Substitutions in a helical minibinder against PdxS

The starting design was a 93-residue helical minibinder, lying mainly with its second helix against the pyridoxal 5'-phosphate synthase subunit PdxS. Every structure and outcome here reflects a computed view of the interface, not a laboratory measurement.

Target sequence: MTQNRAELNRNLAQMLKGGVIMDVTTPEQAKIAQDAGACAVMALERIPADIRAAGGVSRMSDPAMIKGIQEAVSIPVMAKVRIGHIAEARILQAIEIDYIDESEVLSPADDVYHIDKNQFDVPFVCGAKNLGEALRRIAEGAAMIRTKGEPGTGDVIQAVRHMRTMNKQIRELVGLRDDEVYEAAKQLAVPYDLAKYVHDNGRLPVVNFAAGGVATPADAALMMELGAEGVFVGSGIFKSGDPAKRAAAIVKATANWQDADLLAKLSENLGEAMVGINEDEIQTIMAARGE

Starting binder: GEEEIVEEFEEKIGEMKKALAEIMRKYREKHKGNLTKELDEEFKRLVLGDFDRWLKRQVRYFSKKFPKEELKKRLEEIAKRYLKRLEEEIDAQ

In silico complex, binder last:
């Protein structure tokens, strides 16, 4: 991947700002997501909640299923690969996926190394729970960062923790003297140039979305207030009682998160949110994958 | 199918590509101290390639949902929004 390709991928990802990216498992769900105003869809055979329930080894979705979703919508289509799974990433690039999520939601293929994403032309999304993880993924070629949260739980608490940790670490880095950034980069275990960028600019060099446990319009608004530049919604929409209405409400809440009167109206009569999994009930901590 | 529709809207596509060329001119001005001629030509090729792929997907999707006259209007509206967002992100960099 050339420097121009990497810069263009980061610019393309910036066009998603303010948007909602929705997990979809069928062409019909993808159409519902687009009609509700999603800026992109994440195509996967099983949403994170179902992956948790099933157990076992989870892998990249069937390319035929992904192609069905690609045919169904005009917005970008994303798909997930296992952490470190170079061959799965090559398959997704070959079917012209718009983004690859090297994702902790699937069973990692490599417990030490991530994909060298700089070897691909397709933009990558990666999860992070803190600044060190984010900058390491960016060094490896990620064009977009999202919080890891705790996928498939319907409980936003981990996404909140990750966003607040990220923001605190960014503020700490900004507050350093120029000559102190070398040690900070060492302690974060990240390249100096990326630490220096954050120090000088007060932000990641790529767009930073919230993901993991967003189930309601209020959850989306909370994450936007905490500094998210958009949201991923996985299990919370199509596991709910009225997916089309909830999807549209979440899109509007994300775009209008500062308007409390609108948020109150959008929250009315949505049916029941997904039951979710409380922090104390979690059997598999997906957020621990891919440091 | 898709190629036939693209040929039929060729004038509008040309207008869209002119707008894209102006966005690329702004990018070159903003980055002129950092771009060689080879990097500038590569950037143009990549941007046009991305636009062509995006446009093809829009035509595929909307041609299945709308009659020809509505299709023209929809494609123009969506291309304007796409190009406006791209320009805004380039300006912010």
């Amino acid at each position: 991947m050339t420097q121009n390709r990497a810069e263009l991928n980061r610019n393309l990802a910036q066009m998603l700002k303010g948007g909602v990216i929705m997990d979809v498992t069928t062409p019909e769900q993808a159409k519902i997501a687009q009609d509700a105003g999603a800026c992109a869809v994440m195509a996967l055979e099983r949403i994170p909640a179902d992956i948790r329930a099933a157990g076992g080894v989870s892998r990249m979705s069937d390319p035929a299923m992904i192609k069905g979703i690609q045919e169904a919508v005009s917005i970008p289509v994303m798909a997930k690969v296992r952490i470190g799974h170079i061959a799965e990433a090559r398959i997704l690039q070959a079917i012209e996926i718009d983004y690859i999520d090297e994702s902790e939601v699937l069973s990692p293929a490599d417990d030490v190394y991530h994909i060298d994403k700089n070897q691909f032309d397709v933009p990558f999304v990666c999860g992070a729970k803190n600044l060190g993880e984010a900058l390491r993924r960016i060094a490896e070629g990620a064009a977009m960062i999202r919080t890891k949260g705790e996928p498939g739980t319907g409980d936003v608490i981990q996404a909140v923790r990750h966003m607040r940790t990220m923001n605190k670490q960014i503020r700490e880095l900004v507050g350093l003297r120029d000559d102190e950034v070398y040690e900070a980069a060492k302690q974060l275990a990240v390249p100096y140039d990326l630490a220096k960028y954050v120090h000088d600019n007060g932000r990641l060099p790529v767009v930073n979305f919230a993901a993991g446990g967003v189930a309601t319009p209020a959850d989306a608004a909370l994450m936007m207030e905490l500094g998210a530049e958009g949201v991923f919604v996985g299990s919370g929409i199509f596991k709910s009682g009225d997916p089309a209405k909830r999807a549209a409400a979440i899109v509007k809440a994300t775009a209008n998160w500062q308007d409390a009167d609108l948020l109150a109206k959008l929250s009315e009569n949505l049916g029941e949110a997904m039951v979710g999994i409380n922090e104390d009930e979690i059997q598999t901590i997906m957020a621990a994958r891919g440091e | 199918g898709e190629e036939e529709i693209v040929e039929e809207f060729e004038e509008k596509i040309g207008e869209m590509k002119k707008a894209l060329a102006e966005i690329m001119r702004k990018y070159r001005e903003k980055h002129k101290g950092n771009l060689t001629k080879e990097l500038d030509e590569e950037f143009k090729r990549l941007v046009l390639g991305d636009f062509d792929r995006w446009l093809k997907r829009q035509v595929r999707y909307f041609s299945k949902k709308f009659p020809k006259e509505e299709l023209k209007k929809r494609l123009e509206e969506i291309a304007k929004r796409y190009l406006k967002r791209l320009e805004e992100e380039i300006d912010a960099q």

Early in helix 2, the binder's Leu39, Glu42, Phe43, Leu46, Val47 and Asp50 followed the target's N-terminal stretch from Thr2 to Leu8. Further along, binder residues Arg57 to Lys64 met target Glu71 to Ser74 and Asp98. Helix 1 placed Tyr27 against target Glu7, and helix 3 covered target Met15.

The first mutant, Arg57Lys in helix 2, was predicted to bind more weakly than the start, which remained the parent sequence. Arginine had rested against target Ser74 and formed a salt bridge with Asp98. Lysine keeps the charge but lacks the broad guanidinium group, which may have mattered in this arrangement, although the mutant could not be placed reliably.

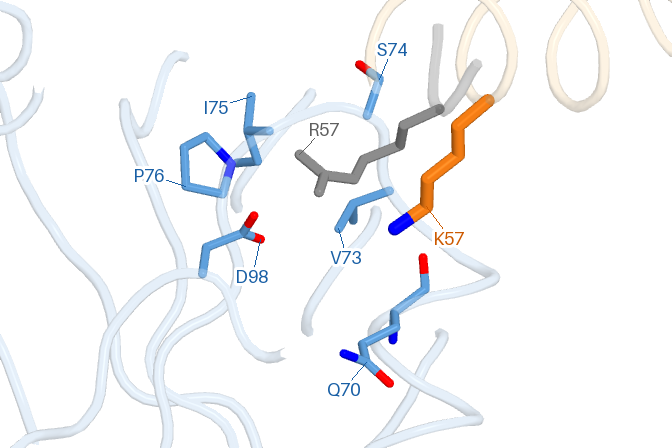
Arg57Lys overlaid on the earlier pose near target Ser74 and Asp98, with the old side chain gray, the new one orange and target residues blue. The close-ups each come from a single predicted structure, whose polar contacts are dashed; the discussion ignores those that don't recur across predictions.

The Val47Thr mutant probably bound far less strongly, according to the model, and was dropped. This helix 2 valine had leaned on target Leu8, and with threonine no dependable pose emerged. The two are similar in size, so I suspect the cost lay in putting a hydroxyl against a hydrophobic side chain.

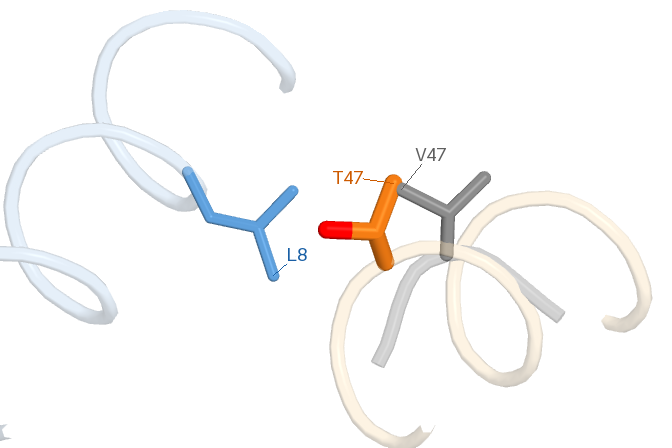
Val47Thr beside target Leu8.

Against the parent sequence, Phe43Met came out far better in the prediction and was carried forward. Methionine lay against target Asn4, as the ring had, while new hydrogen bonds joined binder Glu42 to target Asn4 and binder Gln58 to target Ser74. A slimmer, more flexible side chain may have let helix 2 settle more comfortably.

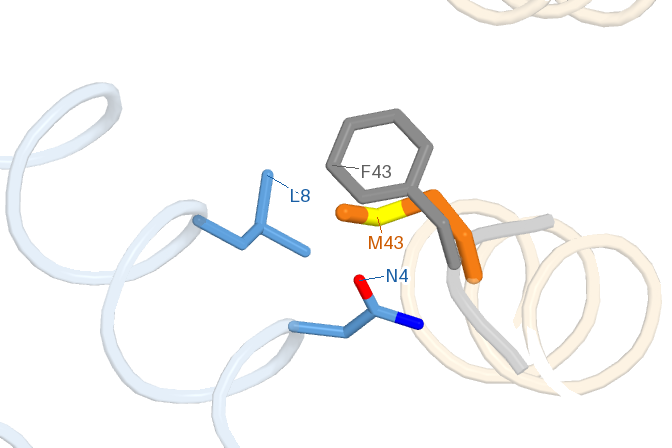
Phe43Met with target Asn4 and Leu8.

Next came Glu42Lys, with much weaker predicted binding than the new parent sequence. The glutamate, early in helix 2, had hydrogen-bonded to target Thr2 and Asn4, whereas the mutant had no trustworthy placement. Lysine cannot accept such bonds through its side chain, and its charge may also have been unwelcome near target Arg5.

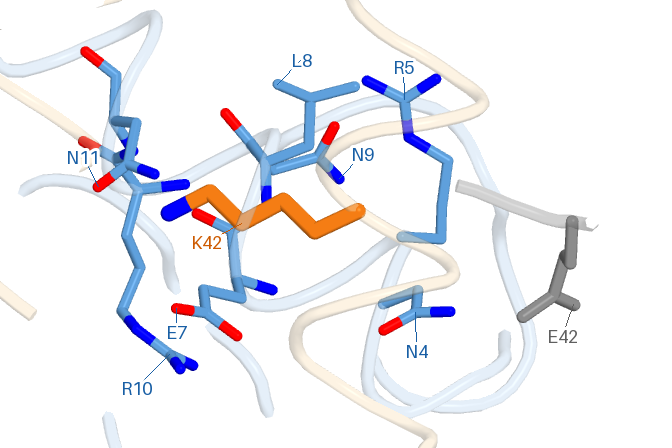
Glu42Lys overlaid on the earlier pose, near target Asn4, Arg5 and Glu7.

Arg57Lys, now on the Met43 background, was expected to bind far less strongly and was not kept. Arginine still touched target Ser74 and paired with Asp98, and lysine again left the pose uncertain. Positive charge alone seemed insufficient in this geometry.

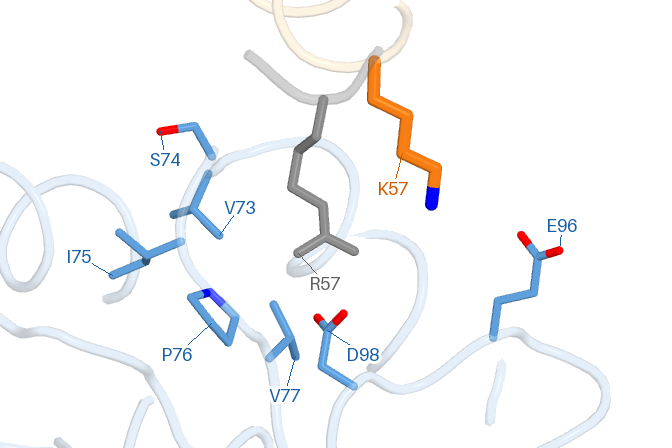
Arg57Lys superposed on the earlier pose, with target Ser74, Glu96 and Asp98.

For Glu89Gln in helix 3, the computed outcome was worse, and the parent sequence stood. Glutamine preserved the packing against target Gln14 and Met15 but gave up the salt bridge to Lys17, a plausible source of the loss. Elsewhere, binder Gln58 lost a hydrogen bond to target Ser74, binder Arg85 gained one to the Met15 backbone, and binder Tyr61 traded packing against target Gln34 for a hydrogen bond.

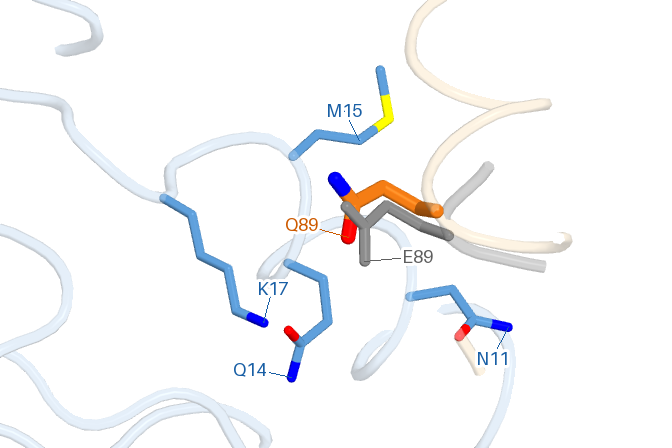
Glu89Gln among target Gln14, Met15 and Lys17.

With Asp50Met, the binder was predicted to bind much more strongly, and Phe43Met/Asp50Met became the parent sequence. In the middle of helix 2, a salt bridge to target Arg5 gave way to hydrophobic contact with Leu12, and the pose shifted. On helix 1, Lys12 now hydrogen-bonded to the backbone and side chain of target Ser74, and Met16 reached target Met15. Binder Tyr27 lost its hydrogen bond to target Glu7, while binder Val47 and Arg57 came away from Leu8 and Ser74, respectively. Covering the nonpolar face of the target helix probably outweighed those losses.

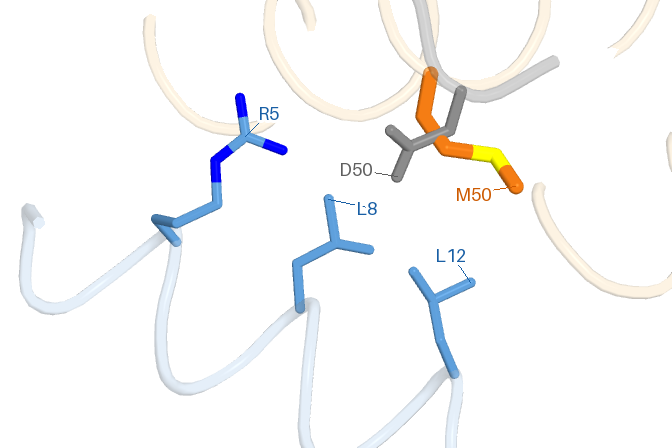
Asp50Met with target Arg5, Leu8 and Leu12.

The Glu42Asp mutant, as modelled, bound about as strongly as the parent sequence, which kept its glutamate. Aspartate no longer packed against target Thr2 and Asn4 but retained the hydrogen bond to Asn4, suggesting that the carboxylate mattered more than its reach.

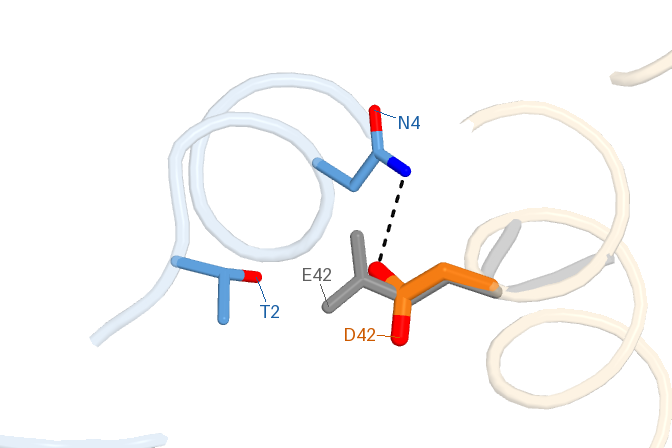
Glu42Asp beside target Thr2 and Asn4.

Compared with the parent sequence, Tyr27Gln in helix 1 was computed to be far worse. Tyrosine had hydrogen-bonded to target Asn4 and lain against Asn4 and Glu7. Glutamine bonded to Glu7 and Asn11 instead, and the binder moved. Despite some new contacts along helix 2, binder Lys12 let go of target Ser74, and Met16 of target Met15. The ring may have helped hold helix 1 in position.

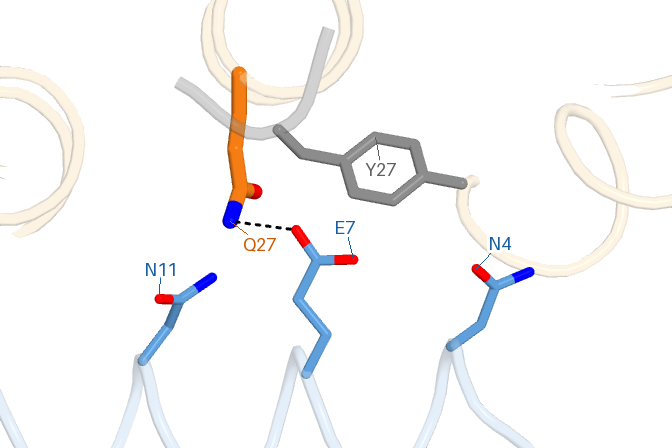
Tyr27Gln with target Asn4, Glu7 and Asn11.

Tyr27Thr also gave much weaker predicted binding than the parent sequence. Threonine made a hydrogen bond to target Asn11 in place of the tyrosine's contacts, and binder Met43 lost its packing against target Leu8. A small polar side chain apparently could not stand in for the ring and its distal hydroxyl.

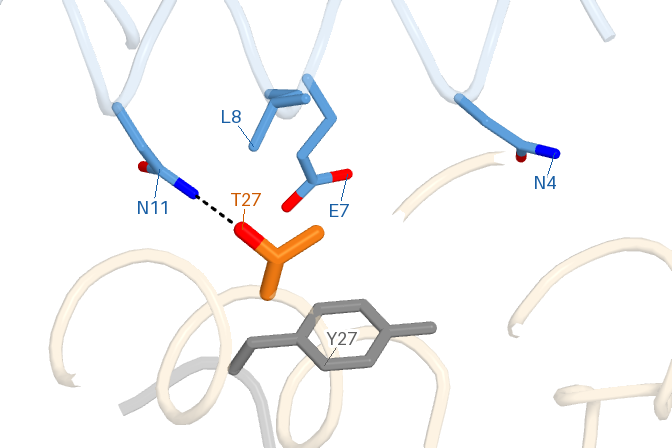
Tyr27Thr near target Asn4, Glu7, Leu8 and Asn11.

Arg57Lys, made this time on Phe43Met/Asp50Met, was expected to bind about as strongly as that parent sequence, and arginine stayed. Both residues formed the salt bridge to target Asp98. Since the change of pose, arginine had no longer rested on Ser74, which may explain why charge now sufficed where earlier it had not.

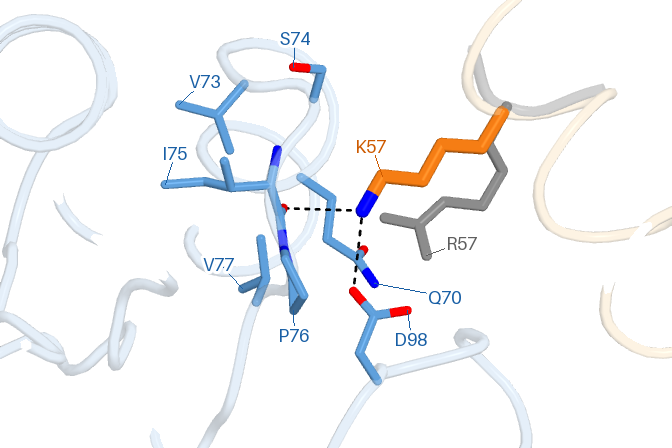
Arg57Lys with target Ser74, Ile75 and Asp98.

For Tyr27Pro, the prediction was far worse than for the parent sequence. Proline kept no consistent contact with the target, giving up Asn4 and Glu7. Binder Lys30 also lost its salt bridge to target Glu7, and binder Lys12 its bonds to Ser74. Besides removing the aromatic ring, proline lacks a backbone amide hydrogen and may have distorted helix 1.

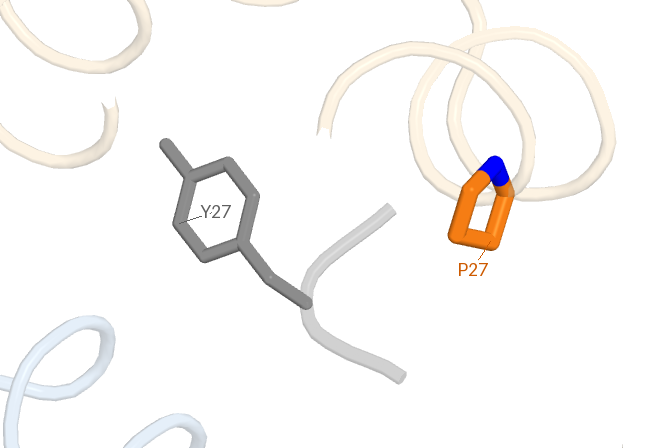
Tyr27Pro with the old binder overlaid on the new pose, and no target residue near enough to draw.

Ala19Leu in helix 1 left predicted binding about level with the parent sequence and was not adopted. Both side chains touched target Met15, so there seemed to be room for extra bulk but little reward for it.

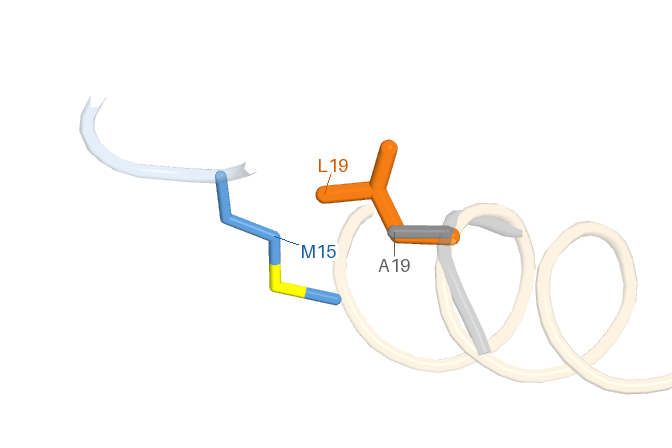
Ala19Leu beside target Met15.

The Tyr61Glu mutant probably bound far less strongly, by the model's estimate. Late in helix 2, the tyrosine had spread over target Ala72, Val73 and Ser74 and hydrogen-bonded to Gln34. The mutant could not be positioned with confidence, but a carboxylate would presumably cover that surface poorly and be costly to strip of water.

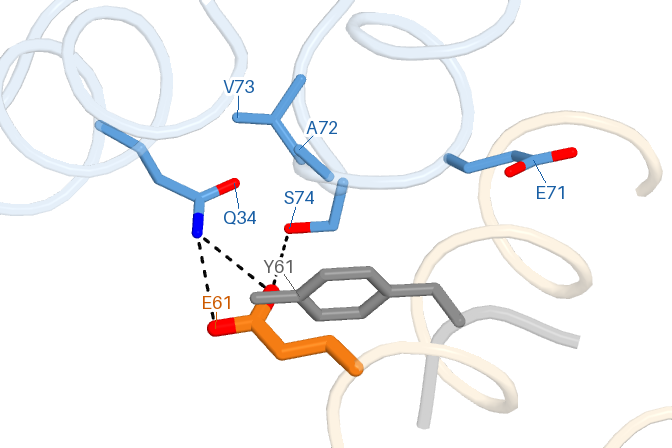
Tyr61Glu with target Gln34, Ala72, Val73 and Ser74.

Set against the parent sequence, Leu39Ser was computed to be roughly equivalent, and leucine stayed. The backbone at this early helix 2 position hydrogen-bonded to target Asn4 in both designs, which may explain the tolerance. Serine added another bond to Asn4 without evident benefit.

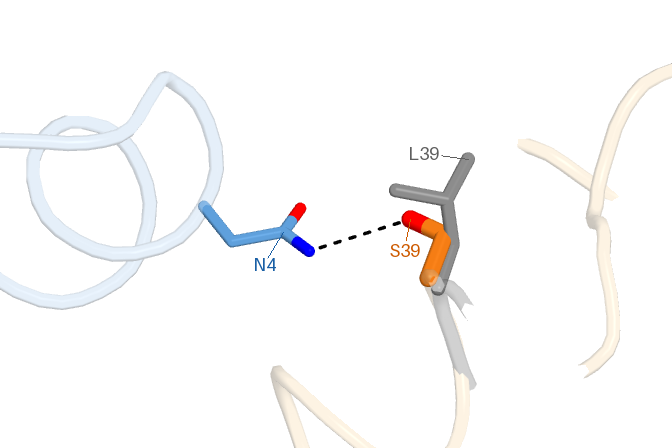
Leu39Ser beside target Asn4.

The best design overall was Phe43Met/Asp50Met, with a confidently modelled interface and far better predicted binding than the start.

Final binder: GEEEIVEEFEEKIGEMKKALAEIMRKYREKHKGNLTKELDEEMKRLVLGMFDRWLKRQVRYFSKKFPKEELKKRLEEIAKRYLKRLEEEIDAQ

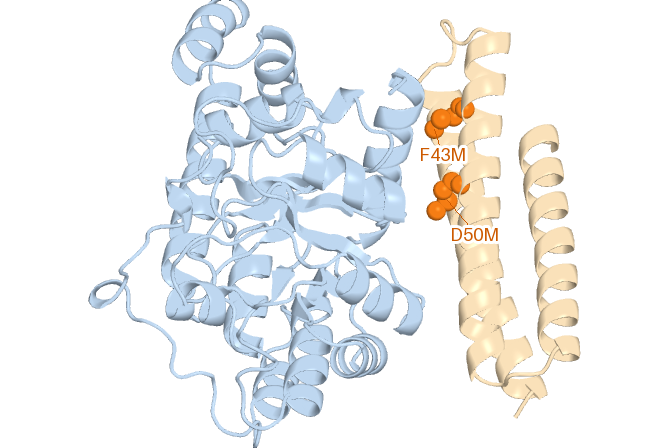
The final complex, with the target pale blue, the binder pale orange, and binder Met43 and Met50 as orange spheres.

For this target, the predictions favored flexible hydrophobic side chains along its N-terminal helix: binder Met43 against Asn4 and Leu8, and Met50 against Leu12, with Met16 and Ala19 covering target Met15. They favored tyrosine at binder position 27, against target Asn4 and Glu7, and at 61, over target Ala72 to Ser74. Position 42 suited either acidic residue, and arginine was the safer partner for target Asp98 at 57, since lysine matched it only in the final background. Leucine at 19 and serine at 39 were tolerated. The predictions argued against glutamine, threonine or proline at 27, lysine at 42 and glutamate at 61, and, in the earlier pose, against a hydroxyl at 47 or removing the charge at 89.